Researcher: An arginine in a loop of the target, UPF0260 protein Pput_1301 from Pseudomonas putida, faces both an acidic and a basic side chain of our starting antibody Fv.

The target sequence is: MIAENAPFWRRKTLEQLSQQEWESLCDGCGLCCLQKLEDEDDNSVYYTRIACKLLDLDTCQCSDYPNRFAHVPDCIQLTPGKADQFKWLPSTCGYRLVSEGKDLPAWHHLVCGDRQQVHEQRISQSGRMLSEHDVHEDDWEDHLIFRAS

The starting design is: VH: EVQLQESGPSLVKPSQTLSLTCSVTGDSIYGDAWSWIRKFPGNKLEYMGYIFWYGHIRYHPSLKSRISITRDTSKNQHYLQLSSVTTEDTATYYCANRIPEYWGEGTLVTVSA VL: DIVLTQSPATLSVTPGDSVSLSCRASQSVYKLLHWYQQKSHESPRLLIKYASTLDSGIPSRFSGSGSGTDFTLSINSVETEDFGMYFCQQDYAPIYTFGGGTKLEIK

Folding the sequences together gives this model.
Amino acid sequence: MIAENAPFWRRKTLEQLSQQEWESLCDGCGLCCLQKLEDEDDNSVYYTRIACKLLDLDTCQCSDYPNRFAHVPDCIQLTPGKADQFKWLPSTCGYRLVSEGKDLPAWHHLVCGDRQQVHEQRISQSGRMLSEHDVHEDDWEDHLIFRAS
Amino acid sequence: EVQLQESGPSLVKPSQTLSLTCSVTGDSIYGDAWSWIRKFPGNKLEYMGYIFWYGHIRYHPSLKSRISITRDTSKNQHYLQLSSVTTEDTATYYCANRIPEYWGEGTLVTVSA
Amino acid sequence: DIVLTQSPATLSVTPGDSVSLSCRASQSVYKLLHWYQQKSHESPRLLIKYASTLDSGIPSRFSGSGSGTDFTLSINSVETEDFGMYFCQQDYAPIYTFGGGTKLEIK
Repeated sequence: MIAENAPFWRRKTLEQLSQQEWESLCDGCGLCCLQKLEDEDDNSVYYTRIACKLLDLDTCQCSDYPNRFAHVPDCIQLTPGKADQFKWLPSTCGYRLVSEGKDLPAWHHLVCGDRQQVHEQRISQSGRMLSEHDVHEDDWEDHLIFRAS
Repeated sequence: EVQLQESGPSLVKPSQTLSLTCSVTGDSIYGDAWSWIRKFPGNKLEYMGYIFWYGHIRYHPSLKSRISITRDTSKNQHYLQLSSVTTEDTATYYCANRIPEYWGEGTLVTVSA
Repeated sequence: DIVLTQSPATLSVTPGDSVSLSCRASQSVYKLLHWYQQKSHESPRLLIKYASTLDSGIPSRFSGSGSGTDFTLSINSVETEDFGMYFCQQDYAPIYTFGGGTKLEIK
């Protein structure tokens, strides 16, 4: 029987989540693994289509998630304790949404049961990214896609 | 569904400024650039330039002294101005997004005395 | 400017034939190459993005391959609605450029 109780992301703060609940908030969009540029004048952060060398460009999954810090020391680490710093995450990110007290979107796999909707709704950049191996850093500004904030 | 529509005059006299508007309707294309592309007689396509939503602009080098692309994000429109036109600017003008994957219907602009 | 050279300029075929269209870039554009179809009196239509990814709604008889400087659009078993102009376009270096086109026509 499905209870009238709200799902865990409506009831719990991020620090109350189990590890399994925490990991399940990720929609698999891969956007946090894109290289970002910061405007020195106003601190705006812009996302590029240039992906971390570990990111699978079709699945949007890290190819070596357990060892990612050994390969990419600056890799992003998302923890509940850093929630007030989530403003740079995409506005669709499950971690950002829940940290802001917002609901998950209808295409999120926890809501719809389908992990492919994030790609089919074009939330991810699946198939539209370049590996950082293929683009010189001086050219990254020609590959901007959106502003984080 | 995203749709783009060009509007503006179909006939412009030499030395005048060609001004076109692109209206975008349907789902917003956030995180994209708004562009103008033209097709000359003989099927040659030229990417004229684009403007990103945050204001970053690129123009074709041969046009940079004569072209202006601007946008009004509140109206979901972007604009082309091409000054000092000649008959060699006669073409079908398309508005589009950056790649492009969405194209307007195109508008034929004839430059003739 | 990155120059895209398409060959052949014209390709005459019978419906049911399989064909390949070539696009060569003057320098590497990695996989940032797209293919468009334009029929008479229509706007261009995106077929293939990023060298090999079929755009939504495009029939599976179209496919793309290549990276760097050499790219191919393939049509398996050409249908009558496939006749028209085909263009490649790079989106690696601004300003983006188009190839000169290949006309696919009925033999």

What holds them together?

Modeller: All structures and binding effects here are computed and await experimental testing. Numbering is sequential along each chain; antibody residues are marked heavy or light, and unmarked ones are the target's.

Your arginine, Arg49, forms a salt bridge with light Asp91 but lies near the like charge of heavy Arg98. Heavy Arg58 pairs with Asp142, while heavy Tyr30, Trp53 and Tyr54 cover strand residues Tyr46, Phe146 and Arg147, plus nearby Leu144.

Researcher: What happens with heavy G31T and light P94F?

Modeller: Predicted binding is weaker, so we keep the start. Heavy Gly31 in CDR-H1 grazes Ile145 and Phe146, and light Pro94 in CDR-L3 rests against Asp142. Larger side chains may crowd these spots, but the candidate has no reliable pose to check.

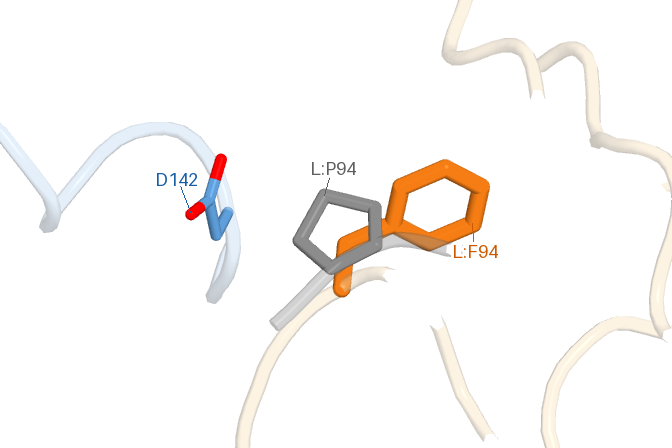
Light P94F beside Asp142, with the old side chain gray, the new one orange and target residues blue. The close-ups each come from a single predicted structure, whose polar contacts are dashed; a bond that most other predictions lack is treated as absent in the text.

Researcher: And heavy D32I with light L32D?

Modeller: This is expected to be a weaker binder, with uncertain placement. Heavy Asp32 only brushes Ile145, whereas light Leu32 in CDR-L1 lies against Arg49 and Leu130. Aspartate might pair with the arginine, but would be a poor partner for the leucine.

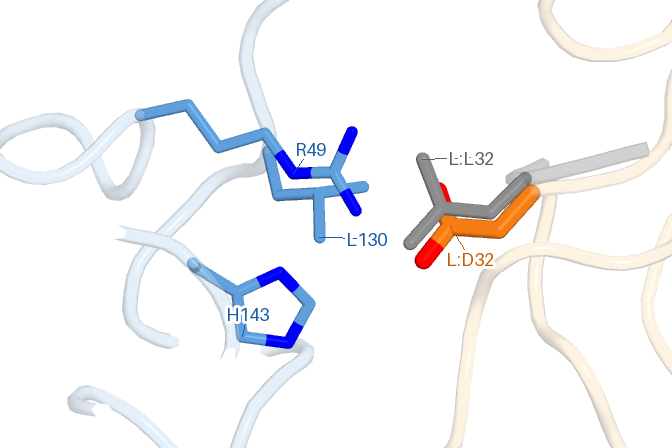
Light L32D overlaid near Arg49, Leu130 and His143.

Researcher: How about two lysines, heavy R98K and light L32K?

Modeller: Predicted binding weakens, and the geometry is unresolved. Lysine at heavy 98, in CDR-H3, retains the positive charge near Arg49, while lysine at light 32 adds another in place of hydrophobic packing. Repulsion is a plausible cause.

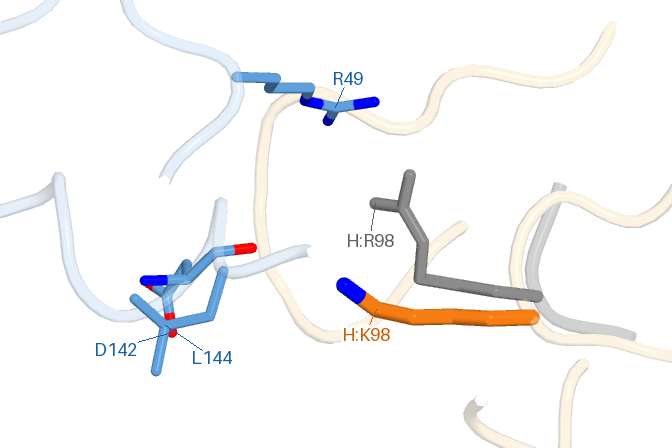
Heavy R98K overlaid near Arg49, Asp142 and Leu144.

Researcher: What about heavy W53V, heavy R98M and light T53W?

Modeller: The candidate is expected to bind more weakly, so the start remains the current lead. Methionine removes a charge near Arg49, and light Thr53 has no lasting contact to lose, but valine gives up the broad ring that heavy Trp53 in CDR-H2 lays on Phe146 and Arg147. Without a dependable pose, the effects cannot be separated.

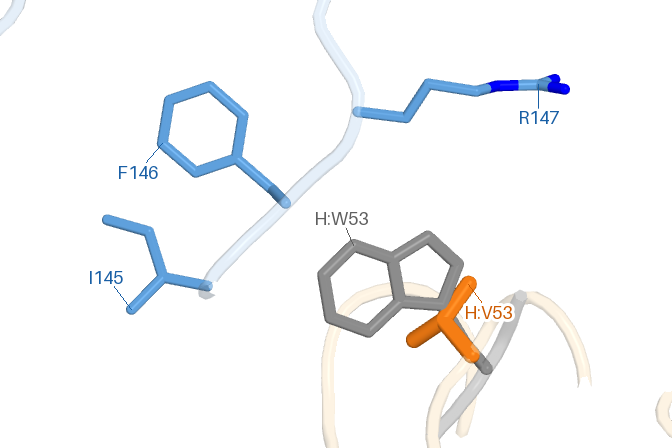
Heavy W53V overlaid near Ile145, Phe146 and Arg147.

Researcher: What do heavy Y54N, light T53W and light A93S give?

Modeller: Predicted binding is stronger, and all three carry forward. Light Trp53 in CDR-L2 now lies against Arg122 and Arg128, and aromatic faces generally suit arginine's flat, charged end. Heavy 54 trades packing on Tyr46 and Leu144 for glancing contact with Asp39 and Glu141, light Tyr50 leaves Gly127, and light 93 has no steady contact either way. The tryptophan is an appealing explanation, although the previous candidate has it too, so context seems to matter.

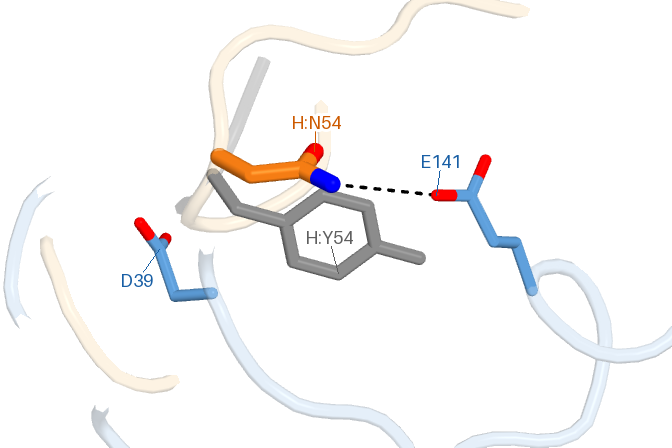
Heavy Y54N overlaid near Asp39 and Glu141.

Researcher: Suppose we make light Y50I and light W53Y?

Modeller: That is expected to be a much weaker binder, with no convincing placement. In the current lead, both CDR-L2 rings touch Arg128, and light Trp53 also reaches Arg122. Removing one ring and shrinking the other probably leaves too little flat surface for those arginines.

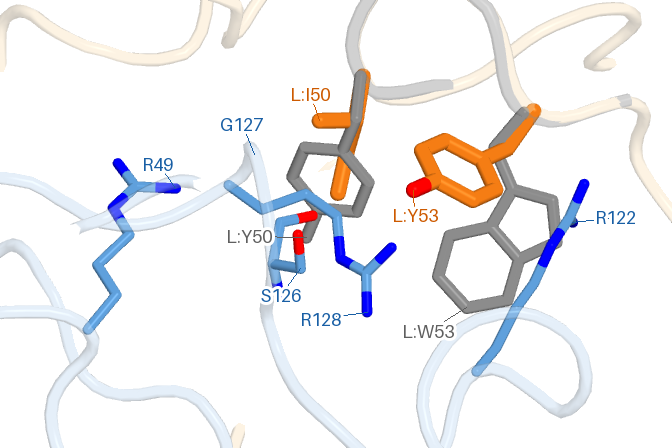
Light W53Y and Y50I overlaid near Arg122, Gly127 and Arg128.

Researcher: And heavy W53R with heavy R98M?

Modeller: Predicted binding is stronger, making this the current lead. Heavy Met98 just brushes Leu144, giving up the arginine's hydrogen bond to that backbone but also its like charge beside Arg49. Heavy 53, which had shifted onto Asp39, Tyr46 and Leu144, now puts a positive charge near Arg147. Meanwhile, heavy Phe52 gains packing on Tyr46 and Ile145, and heavy Asn54 on Tyr46. That packing and the relief near Arg49 may outweigh the new repulsion.

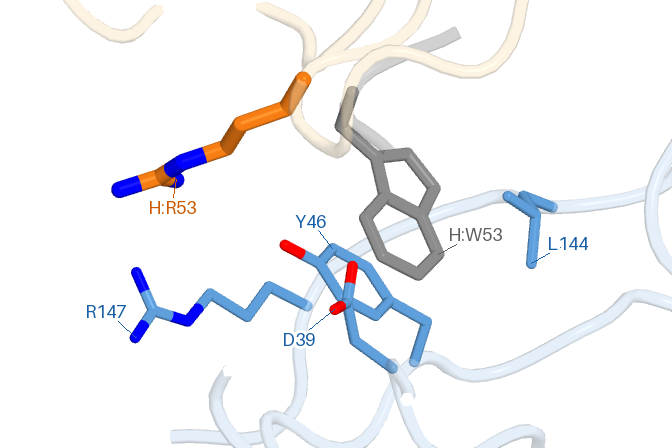
Heavy W53R among Asp39, Tyr46, Leu144 and Arg147.

Researcher: What of heavy R53Y, heavy N54Y and light Y30S?

Modeller: Predicted binding is far weaker, and no clear pose emerges. The like charge near Arg147 goes, but two adjacent rings must fit where heavy Asn54 meets Tyr46. Serine also removes the ring of light Tyr30, which packs against Leu130 and Asp134 and hydrogen-bonds to the latter. Either crowding or lost contact could contribute.

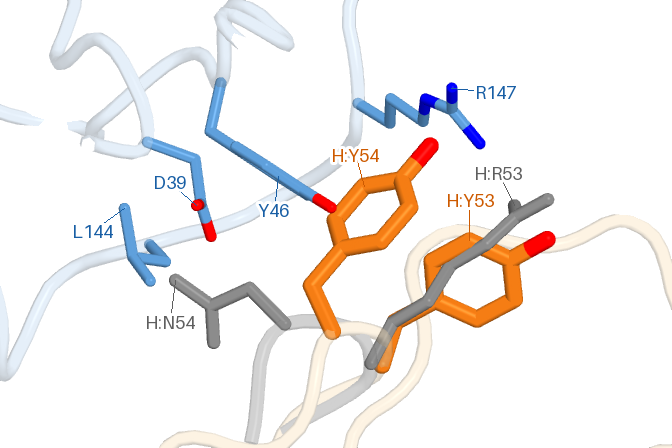
Heavy N54Y and R53Y overlaid near Tyr46, Leu144 and Arg147.

Researcher: How do heavy F52Y and heavy R53V fare?

Modeller: Predicted binding is about the same, so neither is adopted. Heavy Val53 replaces the like charge near Arg147 with packing on Tyr46 and Leu144. Heavy 52 leaves Tyr46, Leu144 and Ile145 to hydrogen-bond, as tyrosine, with Asp142. Light Tyr96 gains a bond to the Asp142 backbone, but heavy His56 loses its bonds to Glu141 and Asp142. The gains and losses appear to cancel.

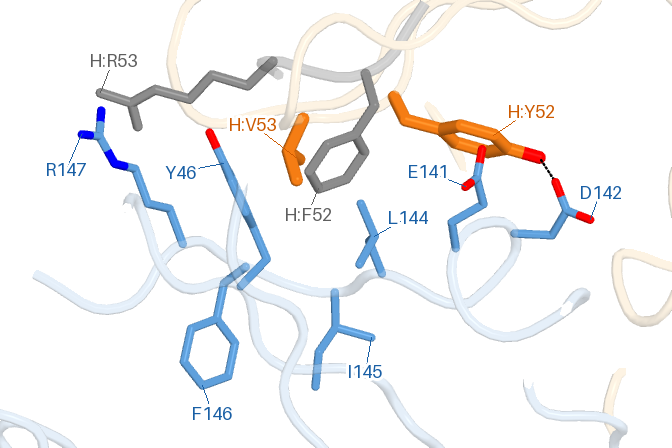
Heavy F52Y and R53V near Tyr46, Asp142, Leu144 and Arg147.

Researcher: And heavy F52L with light K31Y?

Modeller: We expect a much weaker binder, whose position is unclear. Leucine offers less surface than heavy Phe52 presents to Tyr46, Leu144 and Ile145, and tyrosine cannot reproduce the salt bridge from light Lys31 to Asp58. Either loss could matter.

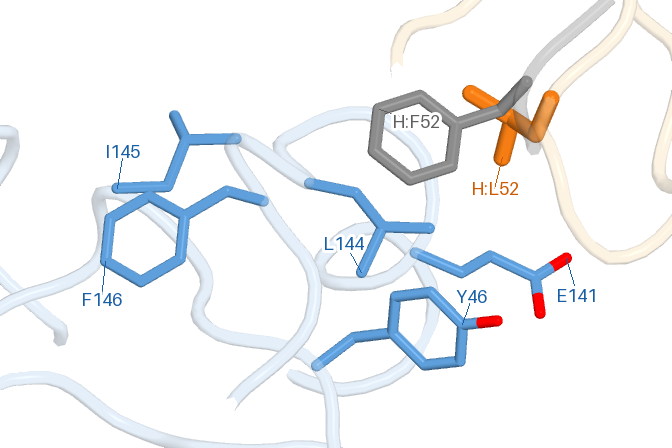
Heavy F52L overlaid near Tyr46, Leu144 and Ile145.

Researcher: What if heavy R53V comes with light Y92A?

Modeller: Predicted binding is stronger, and both join the current lead. Valine again exchanges the like charge near Arg147 for hydrophobic contact with Tyr46 and Leu144. Light 92 in CDR-L3 gives up packing on Leu130 and merely skims it, Arg49 and His143. Heavy Phe52 moves from Tyr46 and Ile145 toward Asp142, heavy Asn54 gains Leu144, and light Lys31 reaches Gly127. The smaller side chains may let the loops settle better, though neither substitution is isolated.

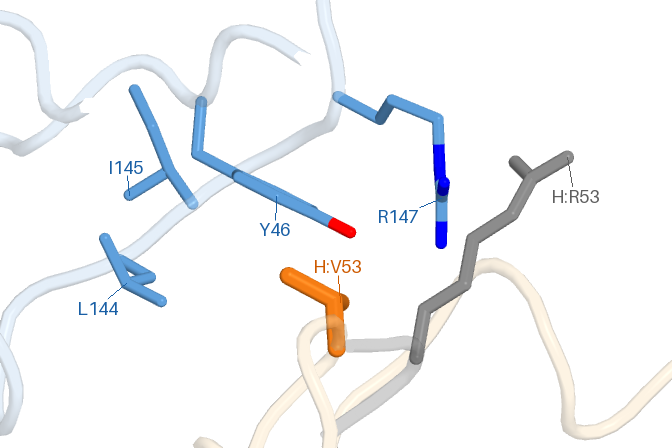
Heavy R53V beside Tyr46, Leu144, Ile145 and Arg147.

Researcher: What comes of heavy F52K and light Y50W?

Modeller: Predicted binding is essentially unchanged, and the current lead stays. Heavy Lys52 still lies against Asp142 and adds hydrogen bonds to the Asp142 and Leu144 backbones, while light 50 covers Arg128 with either ring. Heavy Tyr50 and Asn54 gain hydrogen bonds too, but heavy Val53 loses Leu144. More hydrogen bonds need not help, perhaps because they replace bonds to water.

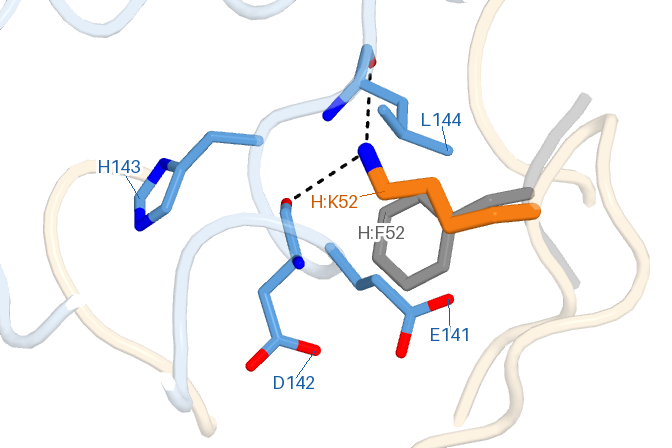
Heavy F52K near Glu141, Asp142, His143 and Leu144.

Researcher: How about heavy H56S and light A92D?

Modeller: Predicted binding becomes much weaker, with no trustworthy pose. Heavy His56 in CDR-H2 rests on Glu141 and hydrogen-bonds to Asp142, and serine may be too short to do both. Aspartate at light 92 could also bury a charge beside Leu130, despite having Arg49 nearby.

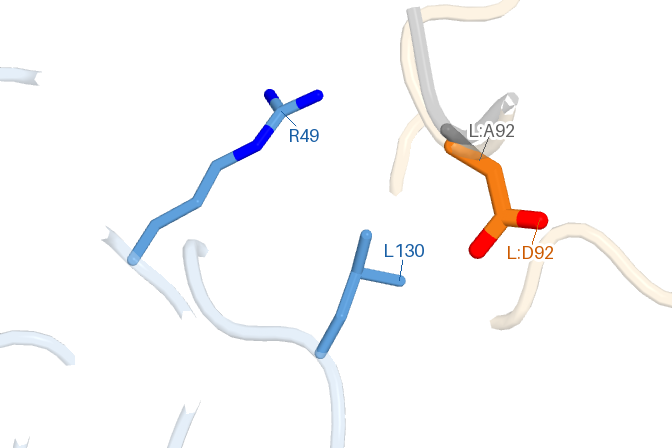
Light A92D overlaid near Arg49 and Leu130.

Researcher: And light Y30S with light A92Y?

Modeller: This is expected to be a weaker binder. Light Tyr92 regains Leu130, but light Ser30 makes no steady contact, losing the tyrosine's packing on Leu130 and its packing and hydrogen bond with Asp134. Light Lys31 also leaves Gly127, while heavy Asn54 gains a bond to Glu141. The ring seems more useful at light 30 than at light 92.

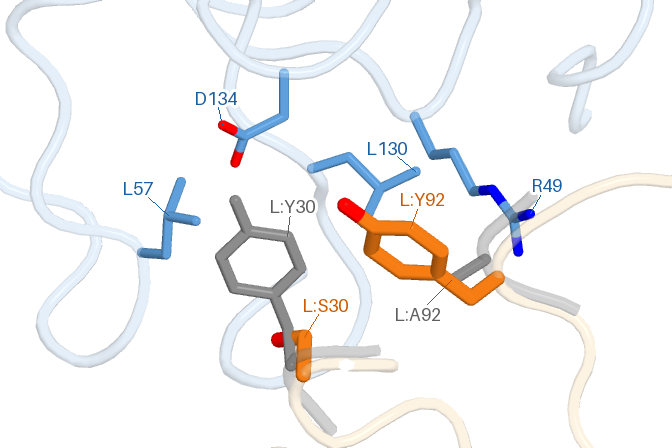
Light A92Y and Y30S near Arg49, Leu57, Leu130 and Asp134.

Researcher: What about heavy R58H, light W53T and light P94L?

Modeller: Far weaker binding is predicted, and the arrangement is uncertain. Shorter, mostly neutral histidine is unlikely to keep heavy Arg58's salt bridge to Asp142, and leucine replaces the compact light Pro94 against that same residue. Threonine removes the ring covering Arg122 and Arg128. With both patches disturbed, no single substitution can be blamed.

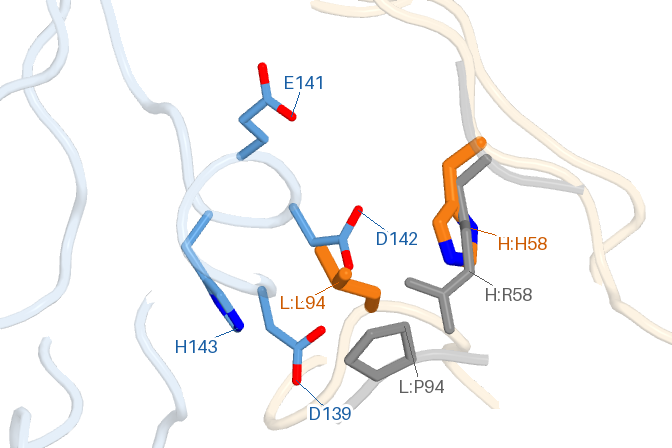
Light P94L and heavy R58H overlaid near Glu141, Asp142 and His143.

Researcher: What do heavy Y50K and heavy V53D do?

Modeller: The candidate is expected to be a stronger binder and becomes the current lead. Where valine packed on Tyr46 and Leu144, heavy Asp53 keeps Tyr46, hydrogen-bonds to it and forms a salt bridge with Arg147. Heavy Tyr30 gains a backbone-to-backbone bond with Arg147 and contact with Ser149, and heavy Met98 meets Ile145, although light Tyr30 lets go of Leu130 and its Asp134 bond. Complementary charge is the likeliest explanation, but heavy 50, without steady contact before or after, could act indirectly.

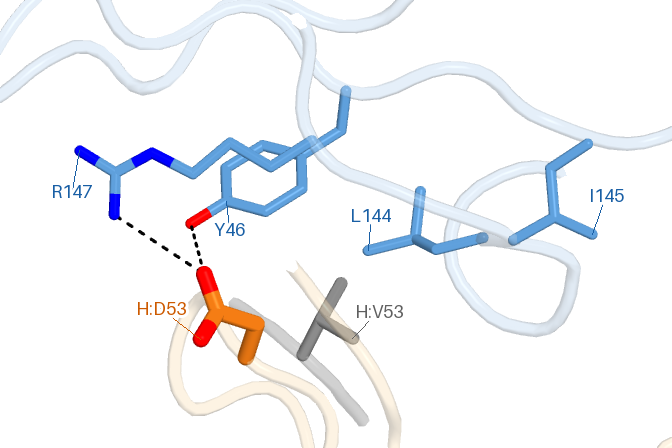
Heavy V53D beside Tyr46, Leu144, Ile145 and Arg147.

Researcher: And heavy D53Y with heavy N54F?

Modeller: Predicted binding is weaker. Heavy Phe54 extends the asparagine's Tyr46 contact to Leu144 and Arg147, and light Tyr30 recovers Leu130 and its Asp134 bond. However, heavy Tyr53 has no steady partner, the salt bridge and Tyr46 hydrogen bond vanish, and heavy Tyr30 loses Arg147 and Ser149. Added packing apparently cannot replace that polar network.

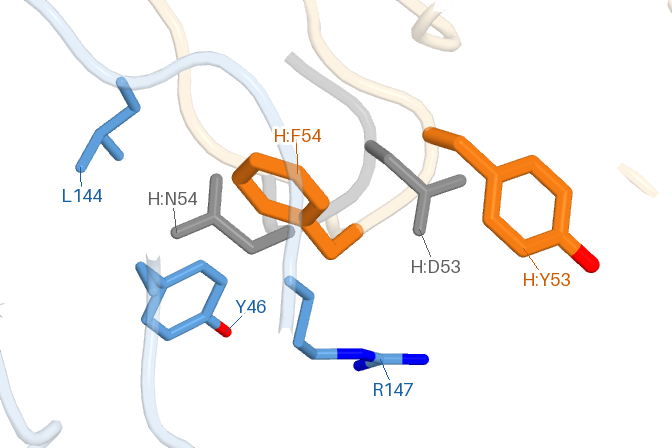
Heavy N54F and D53Y overlaid near Tyr46, Leu144 and Arg147.

Researcher: Which design comes out best overall?

Modeller: The one carrying heavy Y50K, W53D, Y54N and R98M with light T53W, Y92A and A93S. Its modelled interface is confident, and its predicted binding is much stronger than the start's.

Its sequence is: VH: EVQLQESGPSLVKPSQTLSLTCSVTGDSIYGDAWSWIRKFPGNKLEYMGKIFDNGHIRYHPSLKSRISITRDTSKNQHYLQLSSVTTEDTATYYCANMIPEYWGEGTLVTVSA VL: DIVLTQSPATLSVTPGDSVSLSCRASQSVYKLLHWYQQKSHESPRLLIKYASWLDSGIPSRFSGSGSGTDFTLSINSVETEDFGMYFCQQDASPIYTFGGGTKLEIK

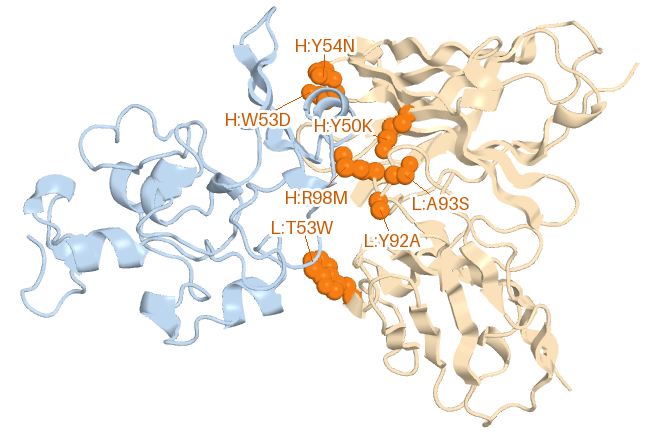
The whole final complex, with the target pale blue, the binder pale orange and side chains that differ from the start as orange spheres.

Researcher: So what does this target want from a binder?

Modeller: The predictions favor matched charges: heavy Asp53 for Arg147, heavy Arg58 for Asp142, light Asp91 for Arg49 and light Lys31 for Asp58, with neutral heavy Met98 against Ile145. They favor aromatic faces at light 50 and 53 for Arg128 and Arg122, and hydrophobic light Leu32 for Leu130. Tyrosines supply packing and hydrogen bonds, heavy Tyr30 at Arg147 and light Tyr30, in the final pose, at Leu57 and Asp58. Heavy His56 and compact light Pro94 fit around Asp142, while heavy 52 appears to accept phenylalanine, tyrosine or lysine.

They argue against positive charge near Arg49, charged replacements for light Leu32, paired rings at heavy 53 and 54, and trimming the light chain's rings at 30, 50 and 53. Since every candidate combines substitutions, each of these preferences is an inference.